# Side-chain changes in a minibinder against a YjgF-like protein

An arginine projects from a loop of the target, a YjgF-like protein, placing a positive charge next to a tyrosine and a strand valine. The site continues across a proline-rich stretch and onto a second, mostly polar loop. The binder is a 63-residue miniprotein that meets this surface with two helices. Every structure and every effect on binding described here is computed, and none is measured.

Target sequence: MSSKIVVYTRKAPAPLPVYSQAITANGVVYCSGSIALDPQTDNLIPGDIKAHAKQCIENLSAVLEGAGSSLEKVVKVNVYLSDMADFEDMNEVYSTYWGSKKPCRTCVAVKTLPLNTDIEIDCIAVL

Starting binder sequence: VTKEEIQFVKSLKEAHDDIHEAYVKASDFEDEEAVRGLEAANTEIRRIHKGAYKRLMKKKAAE

Computed backbone of the complex, before any changes:
């Protein structure tokens, strides 16, 4: 596809060279999964699942803004937890980000996540 | 830790961001030689920053 556009912003954690923070194509933004890295240091923030969920969504927000989109334009979210016991605490934070016209969502538990962290979130948005 | 030590680690992060931005532009221009060189530079500056950050945090924890 000759029309895909690489998204990059310093306001979100730096990606590894093997992937992009996001790609836009055909009016859609496809975001890479975000773990709770501090954009200023590229290291995991301290704290619990609630602090980490917040940071993941804030990192995605920064990427979306860099693409010319926003959280309110998200249509799909994938949430990956290391332990489904965190589901309710994650939802407590998650629910503060979307009010009406909520994106559709998948939430699953996985065996391991990068850096052995507890949550990773990706999303798809429209421009 | 001192303000100067903190600023040094911050400057490494800024260098990392600069190199990555250049890498993205090189990819957009399809400059294969620049892409290869900037990918290698990106890997190295990332390692340097991560190491300096870890040493700073270890020093801070010992204070």
């Amino acid at each position: 596809m000759s029309s895909k556009i690489v998204v990059y912003t310093r306001k979100a954690p730096a990606p590894l060279p093997v992937y992009s923070q996001a790609i836009t194509a055909n009016g859609v933004v496809y975001c890479s999964g975000s773990i709770a890295l501090d954009p200023q240091t590229d290291n995991l923030i301290p704290g619990d699942i609630k602090a980490h969920a917040k940071q993941c969504i804030e990192n995605l927000s920064a990427v979306l803004e860099g693409a010319g989109s926003s959280l309110e334009k998200v249509v799909k979210v994938n949430v990956y937890l290391s332990d489904m016991a965190d589901f309710e605490d994650m939802n407590e934070v998650y629910s503060t980000y979307w009010g009406s016209k909520k994106p559709c969502r998948t939430c699953v538990a996985v065996k391991t996540l990068p850096l052995n962290t507890d949550i990773e979130i990706d999303c798809i948005a429209v421009l | 830790v001192t303000k100067e030590e903190i600023q040094f680690v911050k400057s490494l992060k800024e260098a990392h961001d600069d190199i990555h931005e250049a890498y993205v532009k090189a990819s957009d221009f399809e400059d294969e030689e620049a892409v290869r060189g900037l990918e290698a530079a990106n890997t190295e500056i990332r390692r340097i920053h991560k190491g300096a950050y870890k040493r700073l945090m270890k020093k801070k924890a010992a204070e």

In the starting complex, binder helix 1 runs past target Val6, Tyr8 and Arg10, with its Asp18 and Glu21 forming salt bridges to the arginine. Both helices reach target Pro17 and the polar loop from Pro39 to Asn43. Each step makes one change to the template, the best design so far, and is judged against it.

## Step 1: Thr43 to Lys

Changing binder Thr43 to Lys is predicted to be harmless, though it brings no gain. Neither side chain keeps up a contact with the target from this helix 2 position, so the added charge probably has nothing to act on. The template keeps Thr43.

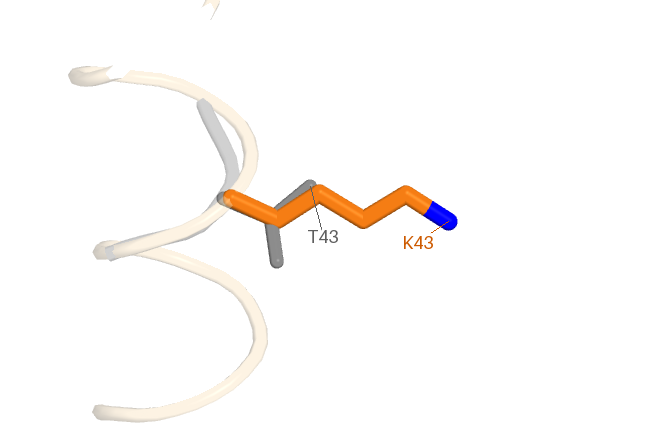
Thr43 to Lys, with the old side chain in gray and the new one in orange; target residues, blue in the close-ups, are too distant to appear here. These views use one predicted model apiece and draw its polar contacts as dashes; the text goes by what most predictions agree on, which may be fewer bonds.

## Step 2: Asp17 to Leu

Replacing Asp17 of helix 1 with Leu is disfavored by the calculation. The aspartate rests against target Arg10 but also lies near the like charge of target Asp42. Leucine would remove that repulsion, yet the variant cannot be placed reliably on the target. A carboxylate beside the arginine may be worth more than the repulsion costs, and Asp17 stays.

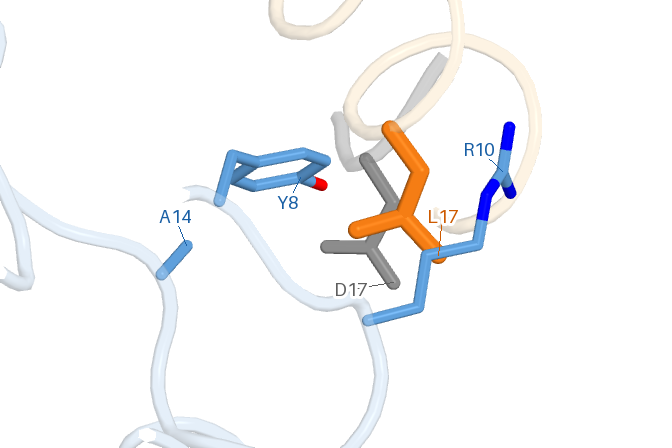
Asp17 to Leu, shown with target Tyr8, Arg10 and Ala14.

## Step 3: His49 to Leu

With His49 changed to Leu, the design is expected to be a weaker binder. This helix 2 histidine lies against target Thr41, whereas the leucine variant has no well-defined binding arrangement. A flat, polar ring plausibly fits this loop better than a branched hydrocarbon. The change is set aside.

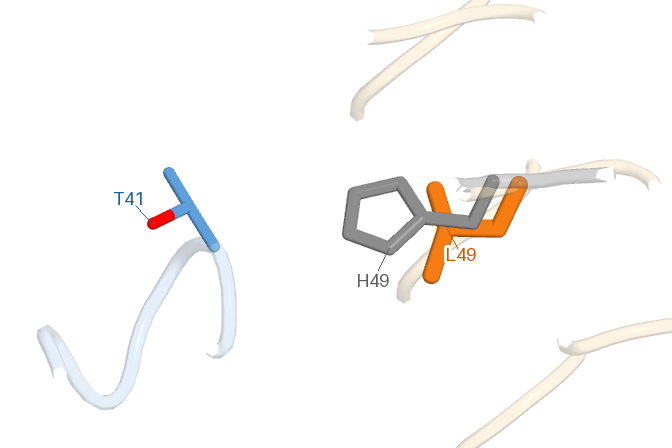
His49 to Leu, beside target Thr41.

## Step 4: Tyr53 to Thr

The change of Tyr53 to Thr is expected to hurt. One turn beyond His49 on helix 2, the tyrosine covers target Thr41 and Asn43. The short threonine probably cannot span the same distance, although the modelled complex is too uncertain to show its contacts. Tyr53 is retained.

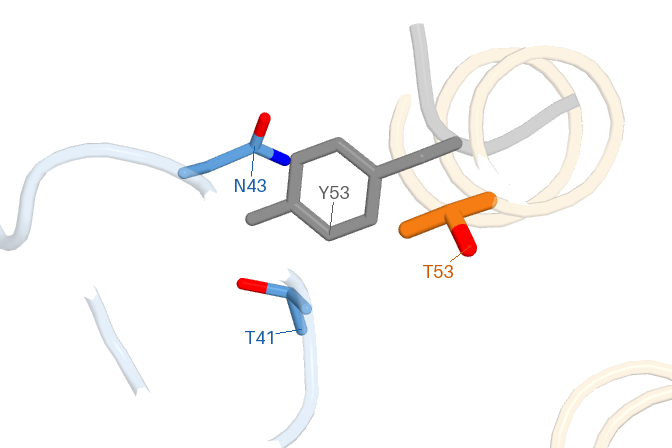
Tyr53 to Thr, with target Thr41 and Asn43.

## Step 5: Lys50 to Gln

Exchanging Lys50 of helix 2 for Gln is predicted to be helpful. The lysine forms hydrogen bonds with target Asn43 and the backbone of target Asp42. Glutamine keeps the bond to Asn43 and moves the backbone bond to Thr41. Elsewhere, binder Lys13 stops packing against Asp42 but retains their salt bridge.

An amide is able both to donate and to accept hydrogen bonds, and on a shorter side chain it may match the geometry of this loop more closely. Gln50 enters the template.

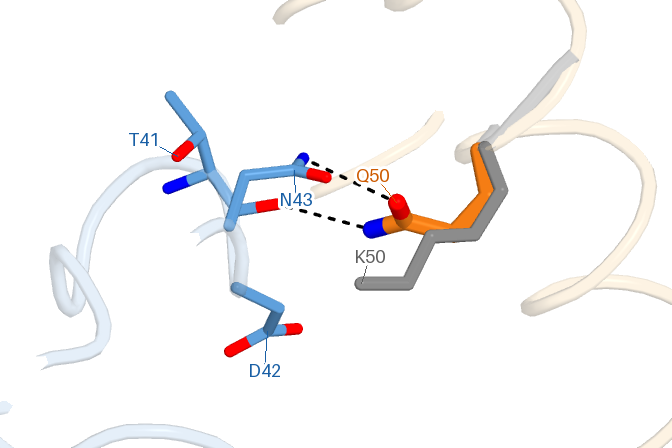
Lys50 to Gln, alongside target Thr41, Asp42 and Asn43.

## Step 6: Lys13 to Trp

The calculation strongly disfavors changing Lys13 to Trp. From helix 1, the lysine donates a hydrogen bond to the backbone of target Pro39, lies along Gln40 and forms a salt bridge with Asp42. Tryptophan replaces a slender, charged chain with a bulky neutral ring system, and no dependable model of the complex results. The template keeps its lysine.

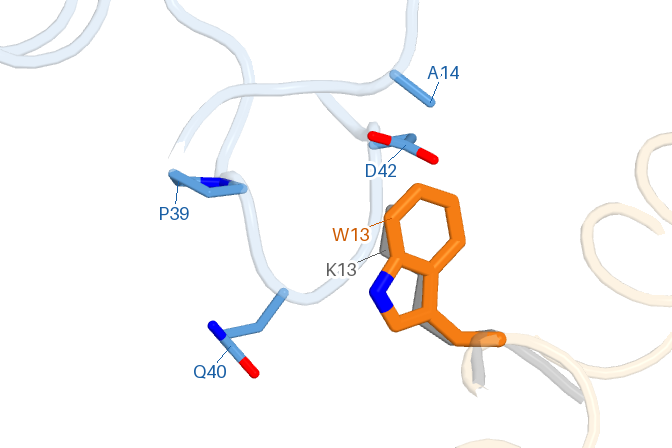
Lys13 to Trp, overlaid on the earlier design's pose, with target Ala14, Pro39, Gln40 and Asp42.

## Step 7: Lys13 to Phe

Changing binder Lys13 to Phe is predicted to be very harmful. Phenylalanine can supply neither the hydrogen bond to target Pro39 nor the charge that pairs with Asp42, and the binder's placement is again uncertain. The two aromatic variants together suggest that the loop needs the lysine's charged tip, though they do not separate loss of charge from poor fit of a ring. Lys13 remains.

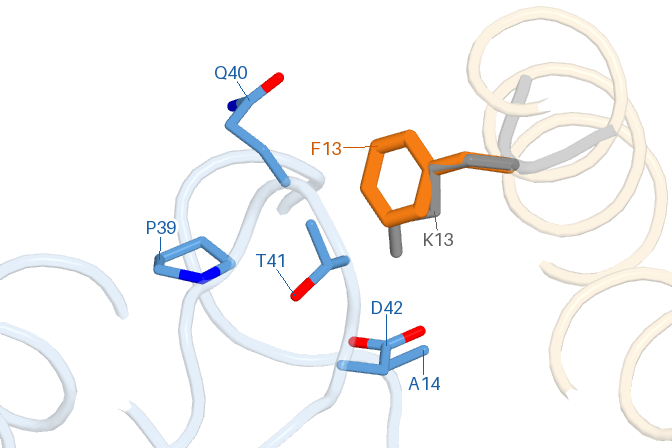
Lys13 to Phe, superimposed on the earlier design's pose, with target Ala14 and the loop from Pro39 to Asp42.

## Step 8: Asp17 to Gly

Trimming binder Asp17 to Gly is expected to weaken binding. Where the aspartate leans on target Arg10, glycine only grazes Tyr8 and Arg10. Binder Glu14 picks up a salt bridge to the arginine, but this apparently does not make up the loss. Glycine also tends to destabilize helices, which may contribute. The template is unchanged.

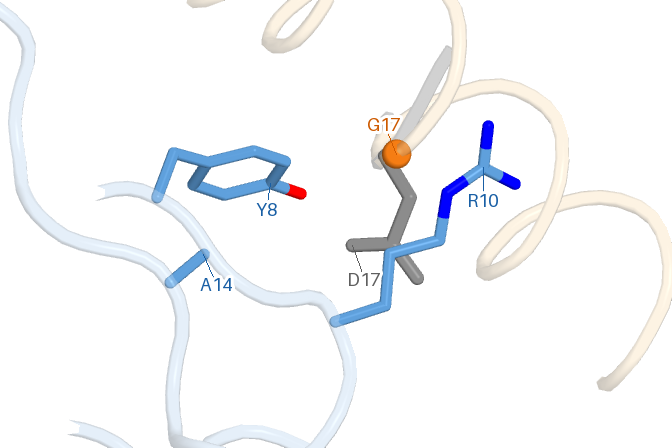
Asp17 to Gly, near target Tyr8, Arg10 and Ala14.

## Step 9: Arg46 to Asn

Substituting Asn for Arg46 in helix 2 is predicted to be harmful. The arginine packs against target Leu16, a reminder that a long charged side chain also offers nonpolar surface. Asparagine is likely too short to do the same, though the variant gives no trustworthy pose in which to check. Arg46 is kept.

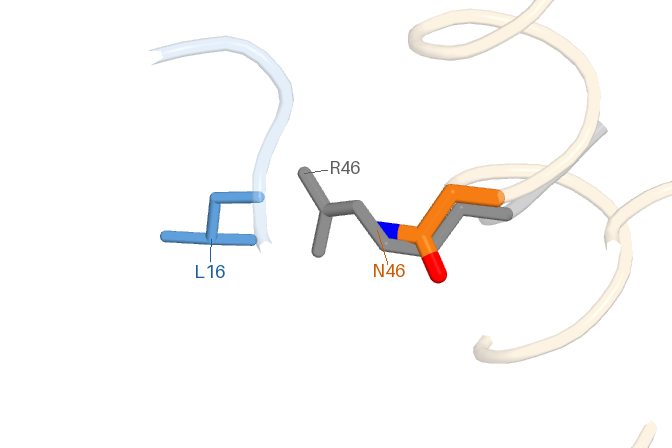
Arg46 to Asn, next to target Leu16.

## Step 10: Tyr53 to His

A weaker binder is expected when Tyr53 becomes His. The tyrosine's packing against target Thr41 and Asn43 gives way to a poorly determined complex. Since both threonine and histidine fall short, the size and reach of the tyrosine ring seem to matter, and a hydroxyl or a smaller aromatic ring alone does not suffice. The template retains Tyr53.

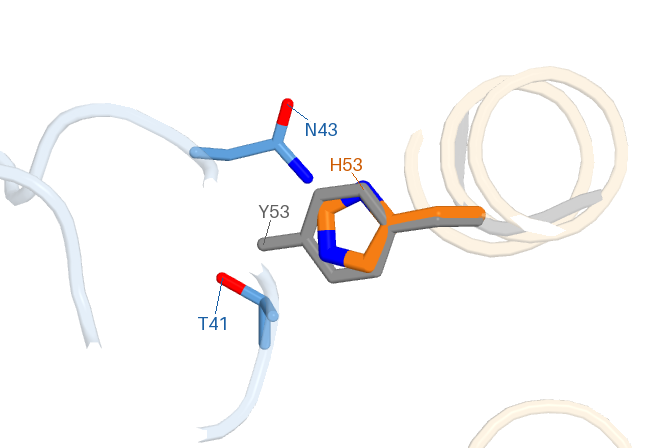
Tyr53 to His, shown against target Thr41 and Asn43.

## Step 11: Lys54 to Glu

The charge reversal of Lys54 to Glu is predicted to be roughly neutral. This helix 2 lysine only brushes target Asn43, and glutamate makes no lasting contact. Binder Lys13 regains its packing against target Asp42, while binder Gln50 loses its bond to the Thr41 backbone. These shifts may offset each other, and the change is not carried forward.

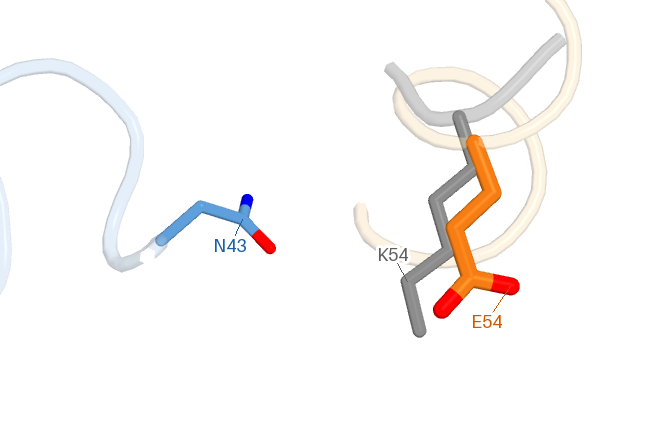
Lys54 to Glu, with target Asn43.

## Step 12: Asp28 to Asn

Converting Asp28 of helix 1 to Asn is favored by the calculation. The aspartate has no persistent partner, whereas asparagine packs against target Val6 and forms a hydrogen bond with its backbone. Binder Asn42 meanwhile loses its contact with target Pro17.

The two side chains are nearly the same size, so the gain probably comes from chemistry: a neutral amide can donate a hydrogen bond, and it sheds water more easily than a carboxylate on approaching the strand. Asn28 joins Gln50 in the template.

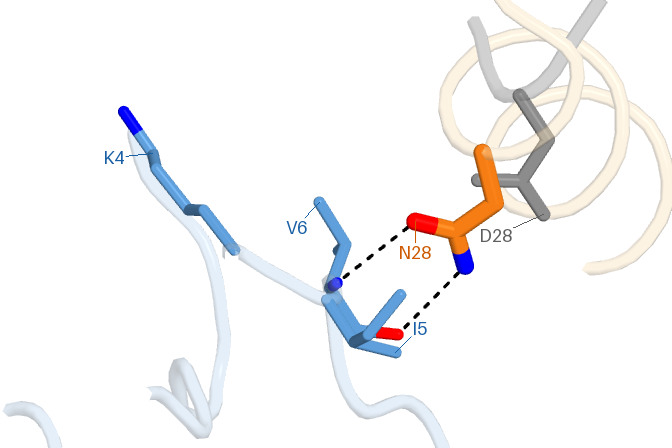
Asp28 to Asn, beside target Lys4, Ile5 and Val6.

## Step 13: His49 to Trp

Enlarging binder His49 to Trp is expected to hurt. The indole keeps the contact with target Thr41 and extends onto Asp42. That aspartate then forms a salt bridge with binder Arg46 and loses the one with binder Lys13, a trade that may cost more than the extra packing returns. Taken with the leucine variant, this suggests that histidine has a suitable size and polarity for the spot. His49 stays.

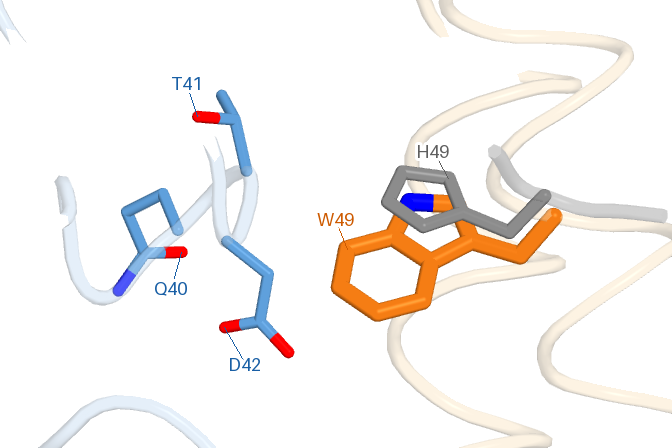
His49 to Trp, with target Gln40, Thr41 and Asp42.

## Step 14: Glu14 to Lys

The calculation is indifferent to changing Glu14 to Lys. The helix 1 glutamate makes only glancing contact with target Arg10, and lysine has no stable contact at all. The position seems peripheral enough for a positive side chain to avoid the arginine. The template keeps Glu14.

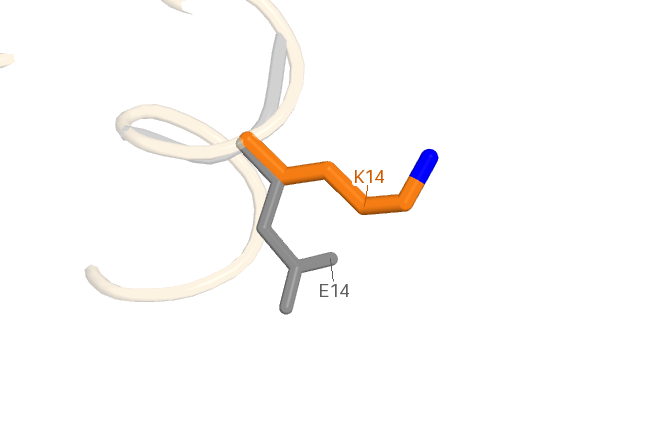
Glu14 to Lys, with no target residue near enough to be drawn.

## Step 15: Tyr23 to Phe

Changing Tyr23 of helix 1 to Phe is expected to help. In the starting design the tyrosine forms a hydrogen bond with the backbone of target Pro17, but in the current template it hardly reaches that residue. Phenylalanine settles against the proline, and binder Asn42 recovers its own contact with it.

Aromatic rings pack well on proline, and removing a hydroxyl that no longer bonds to the target may let this ring sit closer. Phe23 is carried forward.

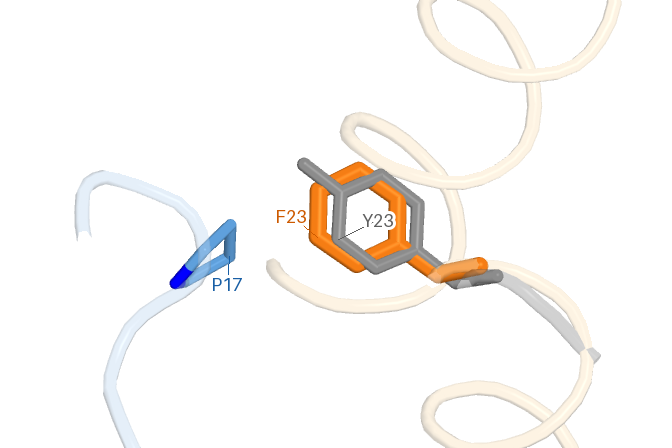
Tyr23 to Phe, next to target Pro17.

## Step 16: Ser27 to Gln

With Ser27 changed to Gln, the design is expected to be a stronger binder. The serine, on helix 1, only skims target Val6, while glutamine packs against it. No new hydrogen bond appears, so the benefit most likely comes from a longer side chain closing the gap to the strand. Gln27 becomes part of the template.

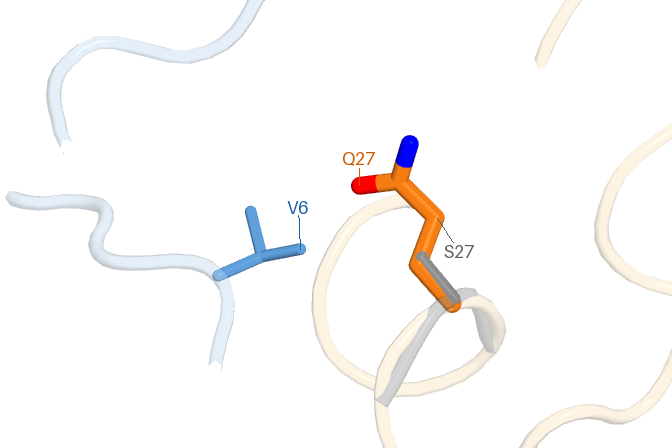
Ser27 to Gln, beside target Val6.

## Step 17: Val24 to Lys

Replacing Val24 of helix 1 with Lys is disfavored by the calculation. Both side chains lie against target Val6 and Tyr8. The variant even adds interactions: binder Asp17 gains a hydrogen bond to Tyr8 and a salt bridge to Arg10, and binder His20 bonds to the backbone of target Pro15.

The contacts therefore do not explain the result. One possibility is the cost of holding a charge against a largely nonpolar patch. Val24 is retained.

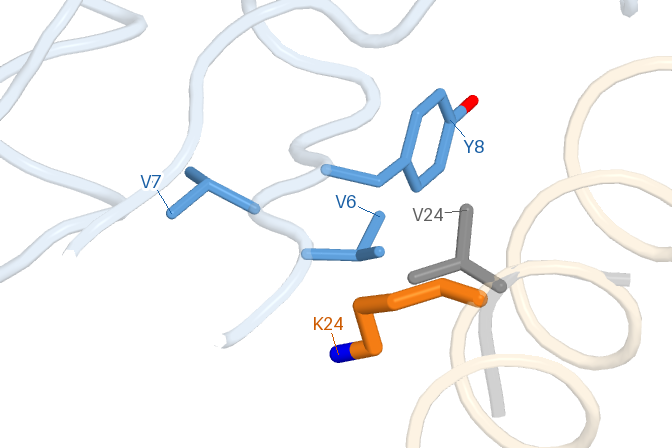
Val24 to Lys, with target Val6, Val7 and Tyr8.

## Step 18: Asp17 to Tyr

The change of binder Asp17 to Tyr is predicted to be harmful. Tyrosine still rests on target Arg10, and binder Glu14 gains a salt bridge to that residue. However, binder Lys13 loses its hydrogen bond to target Pro39, and binder Asn42 comes away from target Pro17.

Leucine, glycine and tyrosine differ widely in size, and all remove a negative charge beside the arginine, which is a plausible common cause. Asp17 stays in the template.

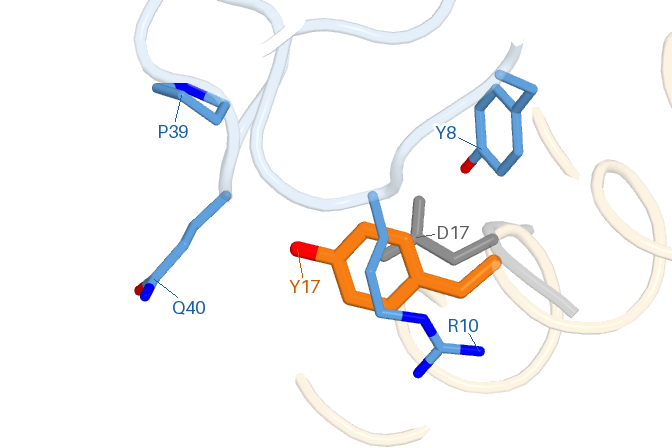
Asp17 to Tyr, among target Tyr8, Arg10, Pro39 and Gln40.

## The design with Phe23, Gln27, Asn28 and Gln50

The best design of the series is the template from step 16, which combines Tyr23 to Phe, Ser27 to Gln, Asp28 to Asn and Lys50 to Gln. It is predicted to be a far better binder than the starting design, and its interface is modelled with confidence.

Final binder sequence: VTKEEIQFVKSLKEAHDDIHEAFVKAQNFEDEEAVRGLEAANTEIRRIHQGAYKRLMKKKAAE

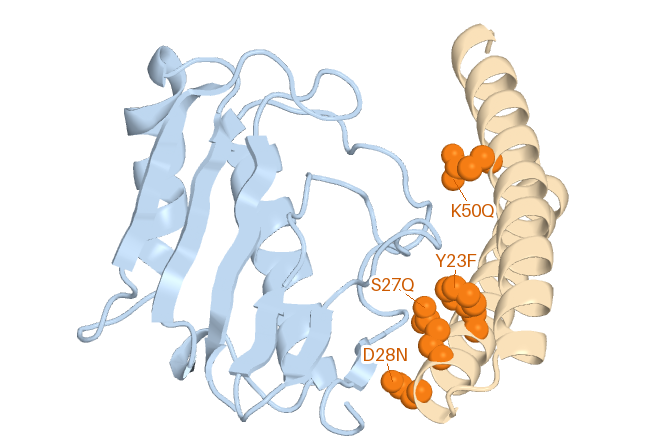
The whole final complex, with the target in pale blue, the binder in pale orange and the side chains that differ from the start as orange spheres.

## What this target wants from a binder

At the target's polar loop, Pro39 to Asn43, the predictions favor well-placed hydrogen bonds flanked by rings. Binder position 13 is the most sensitive of those tested and calls for a lysine, which reaches both the Pro39 backbone and Asp42. Glutamine is preferred to lysine at 50, with histidine at 49 and tyrosine at 53 lying against target Thr41.

Around target Arg10, the favored design presents an acidic face made of binder Asp17, Asp18 and Glu21, although only the first is tested by substitution. At target Val6 and Tyr8, the calculation prefers uncharged partners: valine at binder position 24, a glutamine long enough to reach from 27, and an asparagine at 28 that bonds to the strand backbone. At target Leu16 and Pro17, it favors a long side chain at binder position 46 and a phenyl ring at 23. Binder His20, Glu39 and Asn42 add packing whose value is untested.

The predictions argue against aromatic residues at binder position 13, removing the acid at 17, lysine at 24, shorter side chains at 46 or 53, and leucine or tryptophan at 49. Charge changes at the peripheral positions 14, 43 and 54 are expected to achieve little. Added contacts alone are a poor guide, since the variants at 24 and 49 that gain them are still predicted to bind more weakly.